Interviewer: What surface of the target does the binder cover?

Designer: The target is a META domain-containing protein from Acetobacteraceae. The binder, a nanobody, covers a short helix and the neighbouring loops and strands. All structures and outcomes here come from computer predictions, not measurements.

Interviewer: Residues are numbered sequentially along each chain, without an antibody scheme.

The target is MRRWLLAGLVLSATGCATQASYQRHVDGFIGQDATRLYLGWGAPMRMAPLPGGGLAVSFLSNVLASPGFGWRGCETTFILDQDGIVRLASFHGNNCLL

The starting binder is QVQLVESGGGSVQAGGSLRLSCAASGTTSNIKWMGWFRQAPGKEREGVAALKVSDGKTYYADSVKGRFTVSLDNAKNTVYLQMNSLKPEDTALYYCAAVVRYRDSGGRPRPYFYWGQGTQVTVSA

Backbone model:
Amino acid sequence: MRRWLLAGLVLSATGCATQASYQRHVDGFIGQDATRLYLGWGAPMRMAPLPGGGLAVSFLSNVLASPGFGWRGCETTFILDQDGIVRLASFHGNNCLL
Amino acid sequence: QVQLVESGGGSVQAGGSLRLSCAASGTTSNIKWMGWFRQAPGKEREGVAALKVSDGKTYYADSVKGRFTVSLDNAKNTVYLQMNSLKPEDTALYYCAAVVRYRDSGGRPRPYFYWGQGTQVTVSA
């Protein structure tokens, strides 16, 4: 009982720690100018206008395209305000790693 | 539509200088960001230097800080990259890039990202 609870906590903590670490990394851009994103992350894979003059910019990273192993990658999206300042960061994918 | 044309690439020995130019043409009044990327053989493309058009603030990769200077001539819609104290590791294909916002038929300012074709910089030891 206690060993399974500890194992379950370790697995959950390991999974949460990996996602939390990536979230903490991308949250480090909050308050920074969008120029930092373009410089460090490259060309956005997509950009979309937002109400109020803001912008959603998404970057693709950690892409592994091997025959027989399927697609792996990470899409990170930053929400910019009308002045080009990062206000929010989110991500999804199966290869979101530092 | 915006077209970006780089020039000023070439060969130079280590410690030398080069100045790259990127002229933007077409509908250029809404360029929001201009910058430089580079790609060395066998490496991923990386950001080098950029500026925000609205306030002229400049940003640099750590590897080029103090050696490279990015600047903009608004009258010519031309961004420059002054590269001093060049090292062999600066050898790469250098690309200009820009972020532009155009209004669509509904009046919404849509964003676009444009690339130049690239200009080669080769630094010999």

Each trial is compared with the baseline, the best design so far. Take Y59→S in CDR2, where the tyrosine lies against the target's D33, T35 and R36. The claim is that this improves predicted binding. Agree or disagree?

Designer: Disagree; it is predicted to bind far worse. No reliable pose emerges. Serine is probably too small to replace a ring spread across the start of the helix.

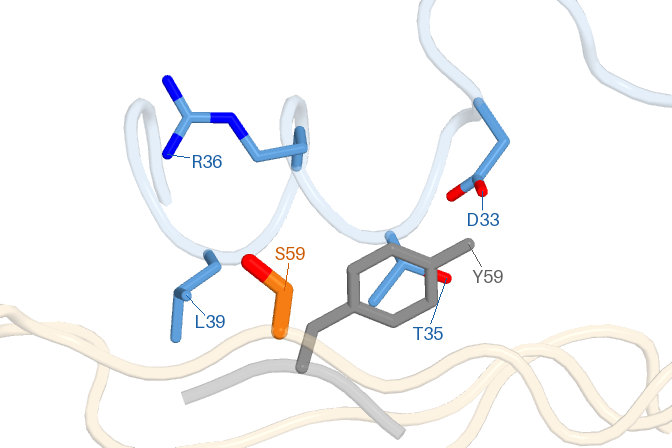
Y59→S near target D33, T35, R36 and L39, with the old side chain gray, the new one orange and the target's residues blue. Here and below, any dashes link polar atoms that lie close in one sampled model; some don't hold up in repeat predictions, and the text doesn't count them.

Interviewer: V99 in CDR3 rests on the target's Y38. How do you rate V99→M?

Designer: Harmful, by the prediction. Methionine only grazes the target's Y38 and M47, suggesting that a long, flexible chain fits less snugly than compact valine.

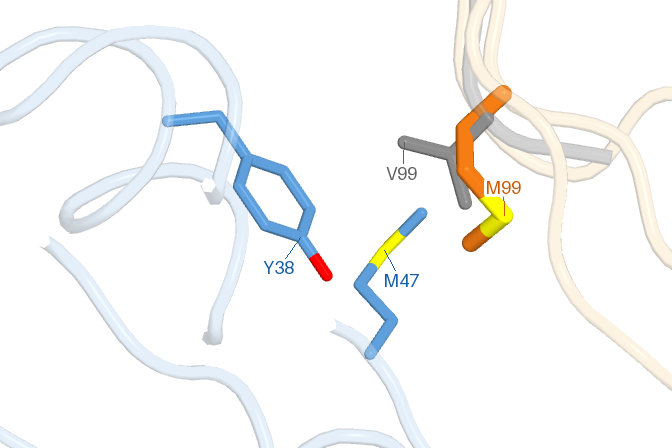
V99→M beside target Y38 and M47.

Interviewer: Would V99→T, at that same contact with Y38, be expected to raise or lower binding?

Designer: Lower it sharply, most likely, and the docking becomes uncertain. Threonine has valine's shape but trades a methyl for a hydroxyl, so the site seems to need nonpolar character as well as fit.

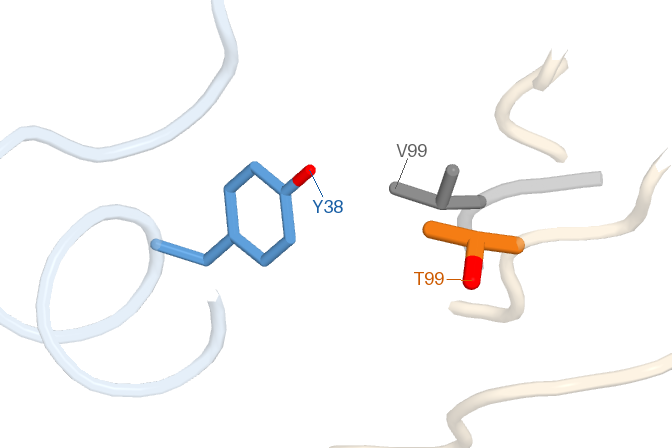
V99→T beside target Y38.

Interviewer: Y112 in CDR3 just brushes the target's M47. What does Y112→S do to the strength of the complex?

Designer: It strengthens the modelled complex and joins the baseline. Serine also only brushes M47, but the binder's P109 now meets the target's P49. Removing the ring may let the loop settle differently.

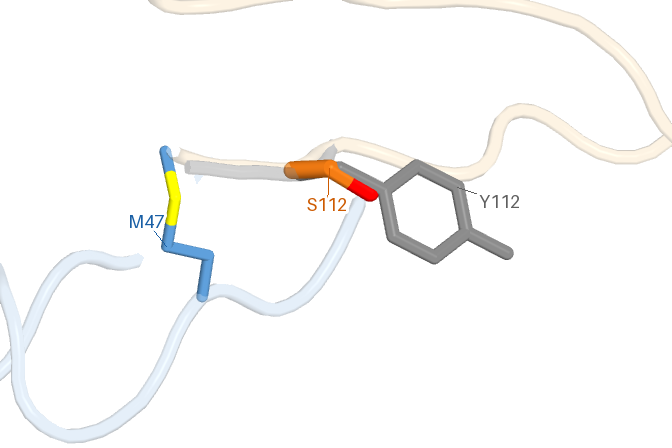
Y112→S beside target M47.

Interviewer: F113 in CDR3 sits against the target's Y38, A43 and P44. Explain what F113→I does to binding.

Designer: It severely impairs predicted binding, leaving no dependable pose. A branched chain probably cannot cover that patch as a flat ring does.

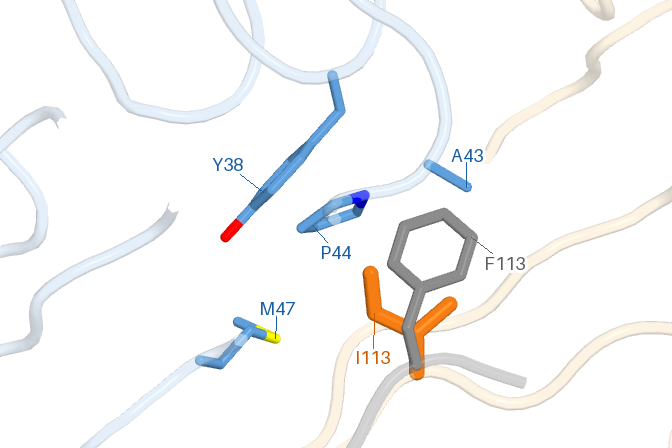
F113→I among target Y38, A43, P44 and M47.

Interviewer: W33 in CDR1 touches the target's T35 and Y38 and hydrogen-bonds to T35. Would you agree that W33→F makes a better binder?

Designer: Agreed, it is predicted to bind better, and it is carried forward. Phenylalanine touches both residues without the hydrogen bond. The target's L39 also loses a backbone hydrogen bond with the binder's G47 and a contact with its A50. Those losses don't explain a gain; perhaps tryptophan is a little bulky here.

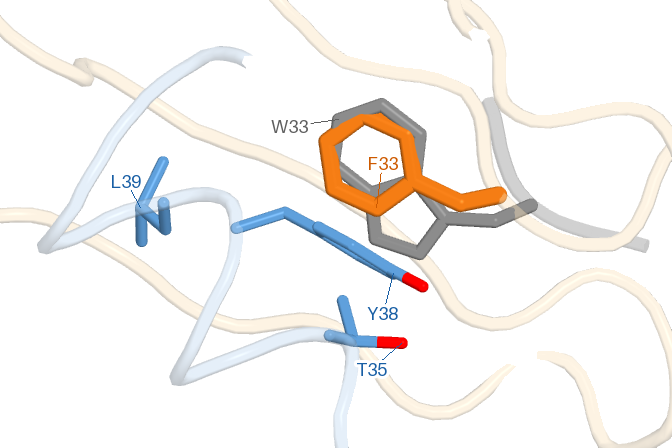
W33→F near target T35, Y38 and L39.

Interviewer: The binder's S112 hardly reaches the target's M47. Your rating for S112→I?

Designer: Neutral, most likely, so serine stays. Isoleucine makes equally little contact. The earlier gain therefore seems to come from dropping tyrosine rather than adding serine.

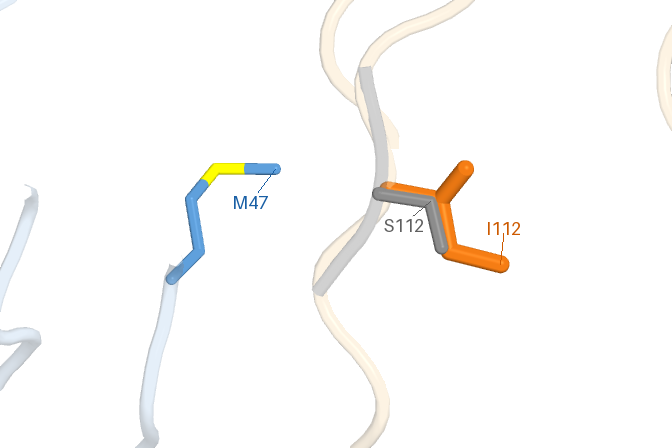
S112→I beside target M47.

Interviewer: K52 in CDR2 lies against the target's D33, forms a salt bridge with it, and hydrogen-bonds to the backbone of D83. Should K52→Y raise or lower binding?

Designer: The prediction lowers it greatly, with no trustworthy placement on the target. Tyrosine has no positive charge to pair with the aspartate, which is the likely cause.

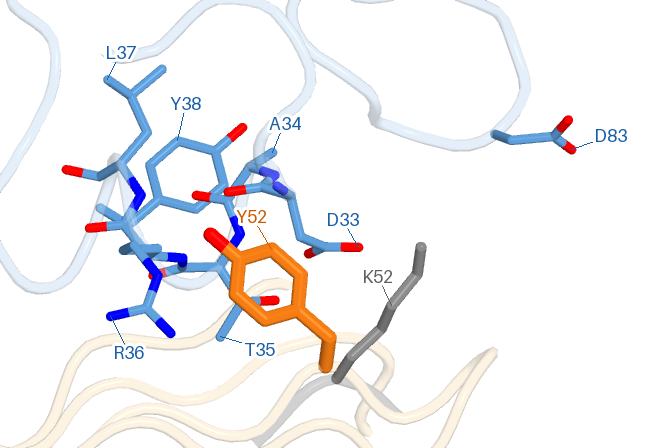
K52→Y, laid onto the earlier design's pose, near target D33 through Y38 and D83.

Interviewer: L51, also in CDR2, makes only glancing contact with the target's T35. How does L51→Y affect the complex?

Designer: It weakens the predicted complex. Tyrosine finds no consistent target contact. So marginal an interaction explains little, though the larger ring might disturb the loop beside K52.

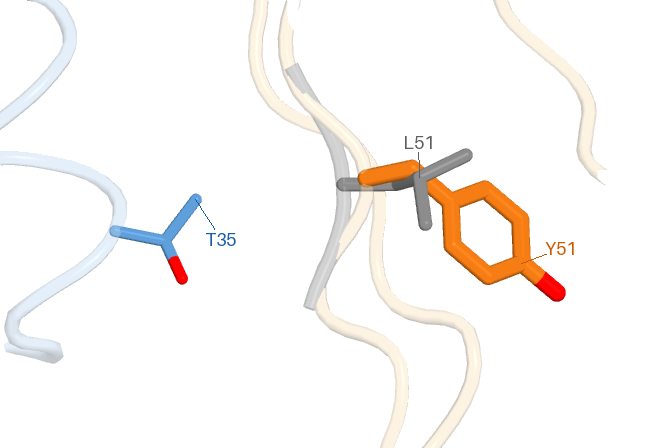
L51→Y near target T35.

Interviewer: Return to the binder's F113, over the target's Y38, A43 and P44. What does F113→Y do?

Designer: It badly impairs modelled binding, and no convincing pose remains. Only a hydroxyl is added, so the site may lack room or a partner for it. Together with isoleucine, this points to a need for a flat, wholly nonpolar ring.

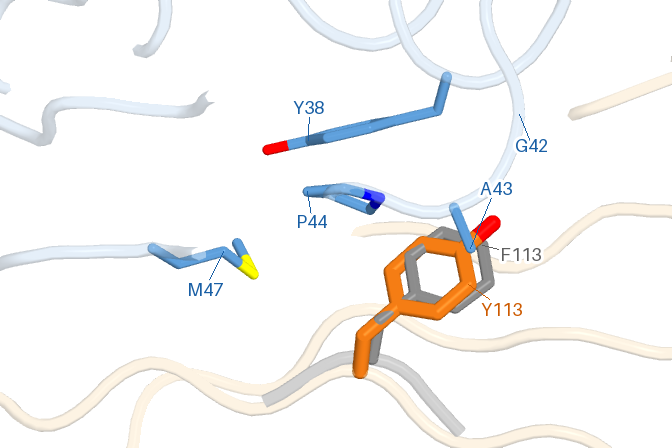
F113→Y among target Y38, G42, A43, P44 and M47.

Interviewer: P111 in CDR3 contacts the target's M47, P49 and L55. Suppose I claim that P111→A binds better in the prediction.

Designer: I agree, and it enters the baseline. Alanine keeps M47 and L55 but not P49, while the binder's R101 gains a hydrogen bond to the target's G54 backbone. Without proline's constraint, the loop may sit more comfortably against these strands.

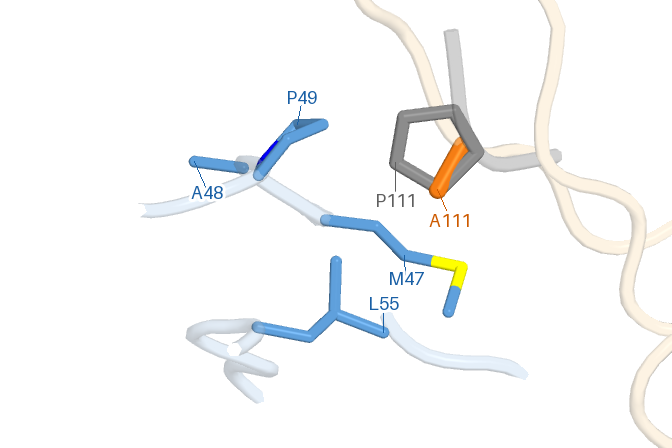
P111→A near target M47, A48, P49 and L55.

Interviewer: The binder's F33 leans on the target's T35 and Y38. Rate F33→K.

Designer: Very harmful, as computed; the binder has no credible pose. Lysine would probably bury a charge against the helix, near the target's positive R36.

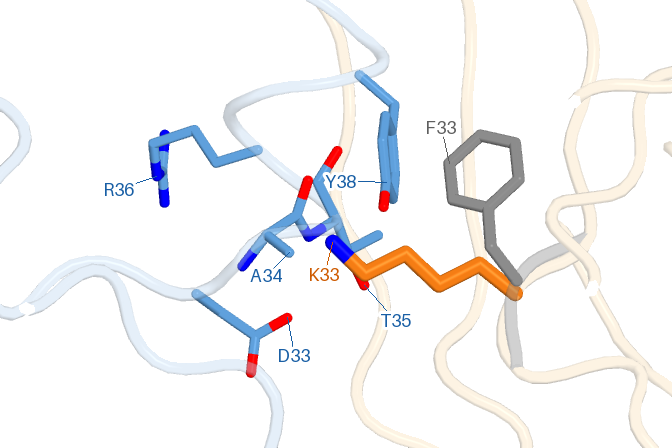
F33→K, laid onto the earlier design's pose, near target D33, A34, T35, R36 and Y38.

Interviewer: Would F33→L, against the same two residues, raise or lower binding?

Designer: Neither; predicted binding is about unchanged. Leucine keeps both contacts. The backbone bond from the binder's G47 to the target's L39 returns, while the binder's F113 loses touch with the target's G42. Aromaticity seems optional here.

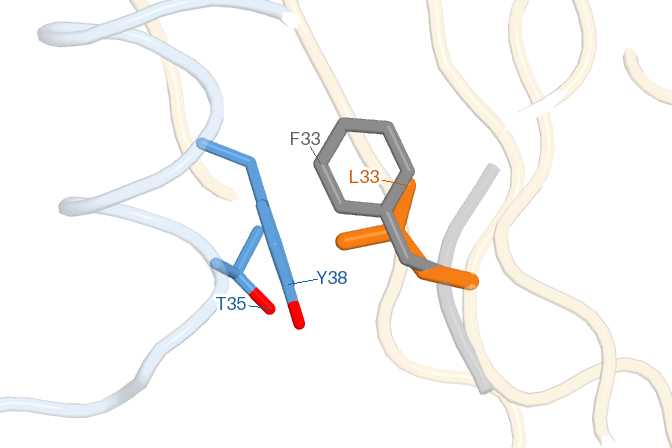
F33→L beside target T35 and Y38.

Interviewer: And what does F33→H do to the complex at that T35 and Y38 contact?

Designer: Nothing notable in the prediction. Histidine touches both, adds the target's A34 and hydrogen-bonds to T35, while the binder's V99 loses contact with the target's M47. As with tryptophan, bonding to T35 brings no apparent net advantage.

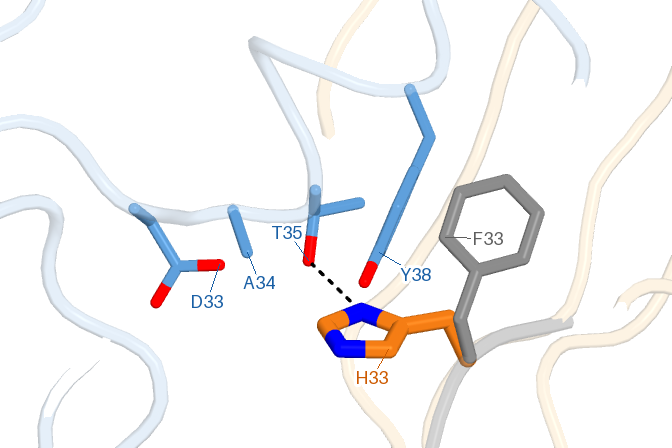
F33→H near target D33, A34, T35 and Y38.

Interviewer: R110 in CDR3 now only skims the target's P49. Explain the effect of R110→H.

Designer: It leaves expected binding about the same. Histidine skims P49 too, so this side chain probably contributes little.

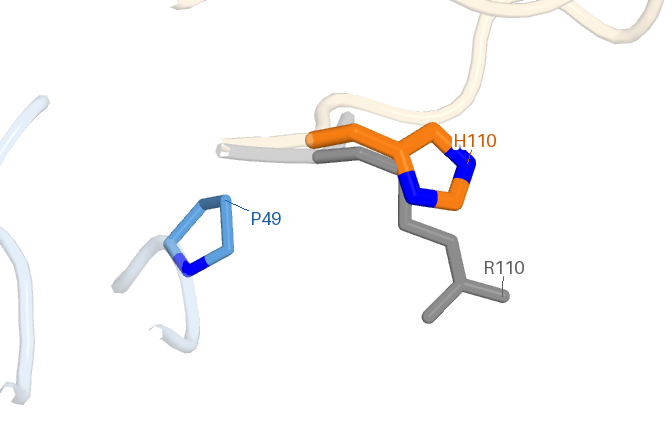
R110→H beside target P49.

Interviewer: The binder's A111 rests on the target's M47 and L55. Agree or disagree that A111→E is a better binder?

Designer: Disagree; it is predicted to bind worse. Glutamate keeps both contacts, but the binder's R101 loses its bond to the target's G54, and P109 comes away from P49. A longer, charged side chain probably suits this greasy patch poorly and shifts the loop.

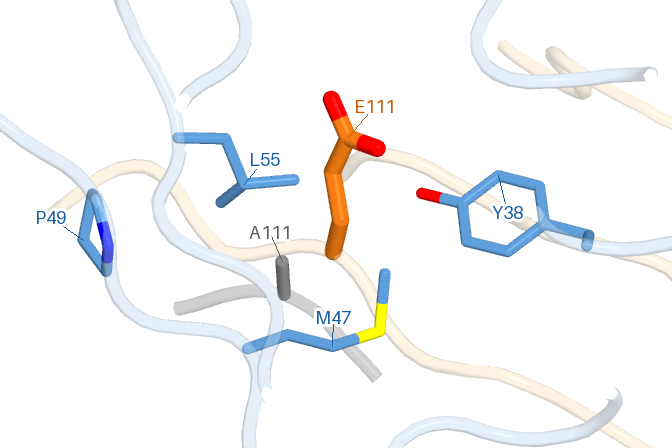
A111→E near target Y38, M47, P49 and L55.

Interviewer: R101 in CDR3 hydrogen-bonds to the target's backbone at G53 and G54. How would you rate R101→M?

Designer: Neutral, according to the prediction, so arginine stays. Methionine gives up both bonds and lies against the target's P49, which the binder's A111 now reaches too. Nonpolar contact may make up for the lost bonds.

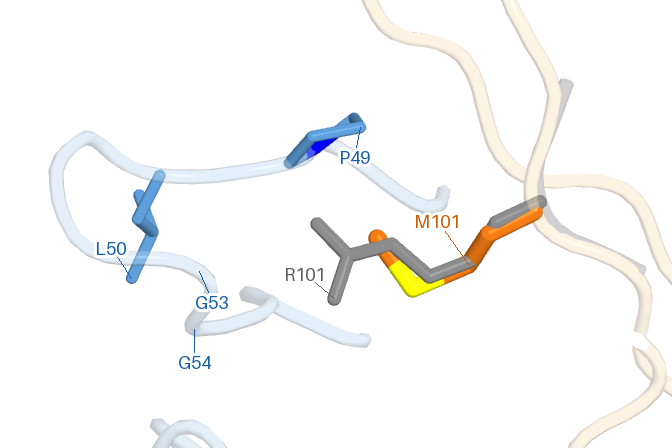
R101→M near target P49, L50, G53 and G54.

Interviewer: Is F33→M, where the binder meets the target's T35 and Y38, expected to raise or lower binding?

Designer: Neither, most likely, and phenylalanine remains. Methionine holds both contacts, consistent with a site that accepts several uncharged, medium-sized side chains.

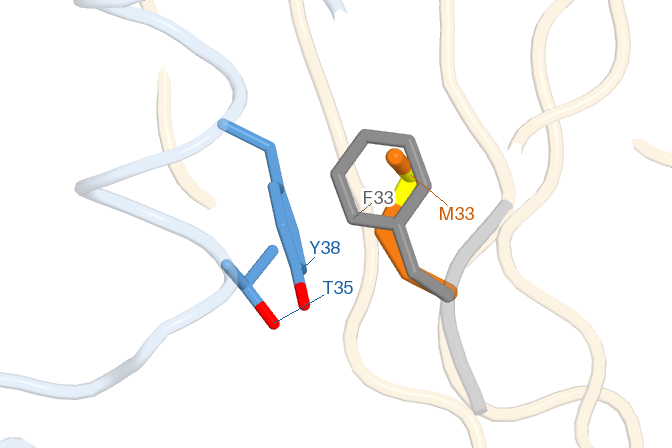
F33→M beside target T35 and Y38.

Interviewer: Which design comes out best overall?

Designer: The one carrying the replacements Y112→S, W33→F and P111→A. It is predicted to bind far better than the start, with a confidently modelled interface.

Its sequence is QVQLVESGGGSVQAGGSLRLSCAASGTTSNIKFMGWFRQAPGKEREGVAALKVSDGKTYYADSVKGRFTVSLDNAKNTVYLQMNSLKPEDTALYYCAAVVRYRDSGGRPRASFYWGQGTQVTVSA

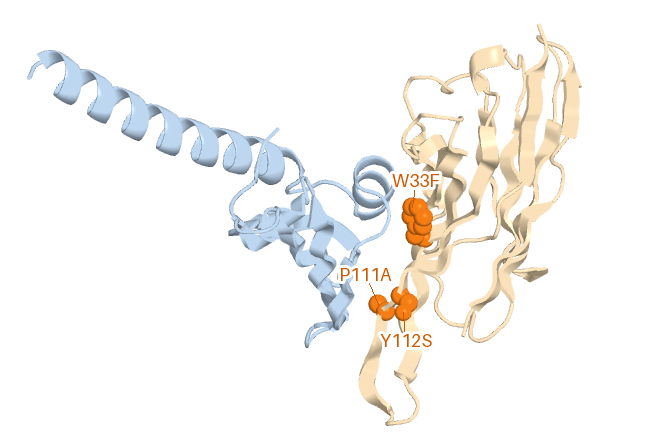
The whole final complex, with the target pale blue, the binder pale orange and the side chains that differ from the start as orange spheres.

Interviewer: So what does this target want from a binder?

Designer: The predictions favor a positive K52 at the target's D33, a broad Y59 across D33, T35 and R36, a compact, nonpolar V99 at Y38, and F113 over Y38 and the G42 to P44 loop. The binder's framework residues F37 and W115 also contact that loop, though they are untested.

Binder position 33 does best with an uncharged side chain smaller than tryptophan, and 111 with a small alanine against the target's M47 and L55. Position 101 accepts arginine or methionine, and 110 arginine or histidine. The predictions argue against tyrosine at 51, 52 or 112, lysine at 33, glutamate at 111, serine at 59, methionine or threonine at 99, and even a close relative of phenylalanine at 113.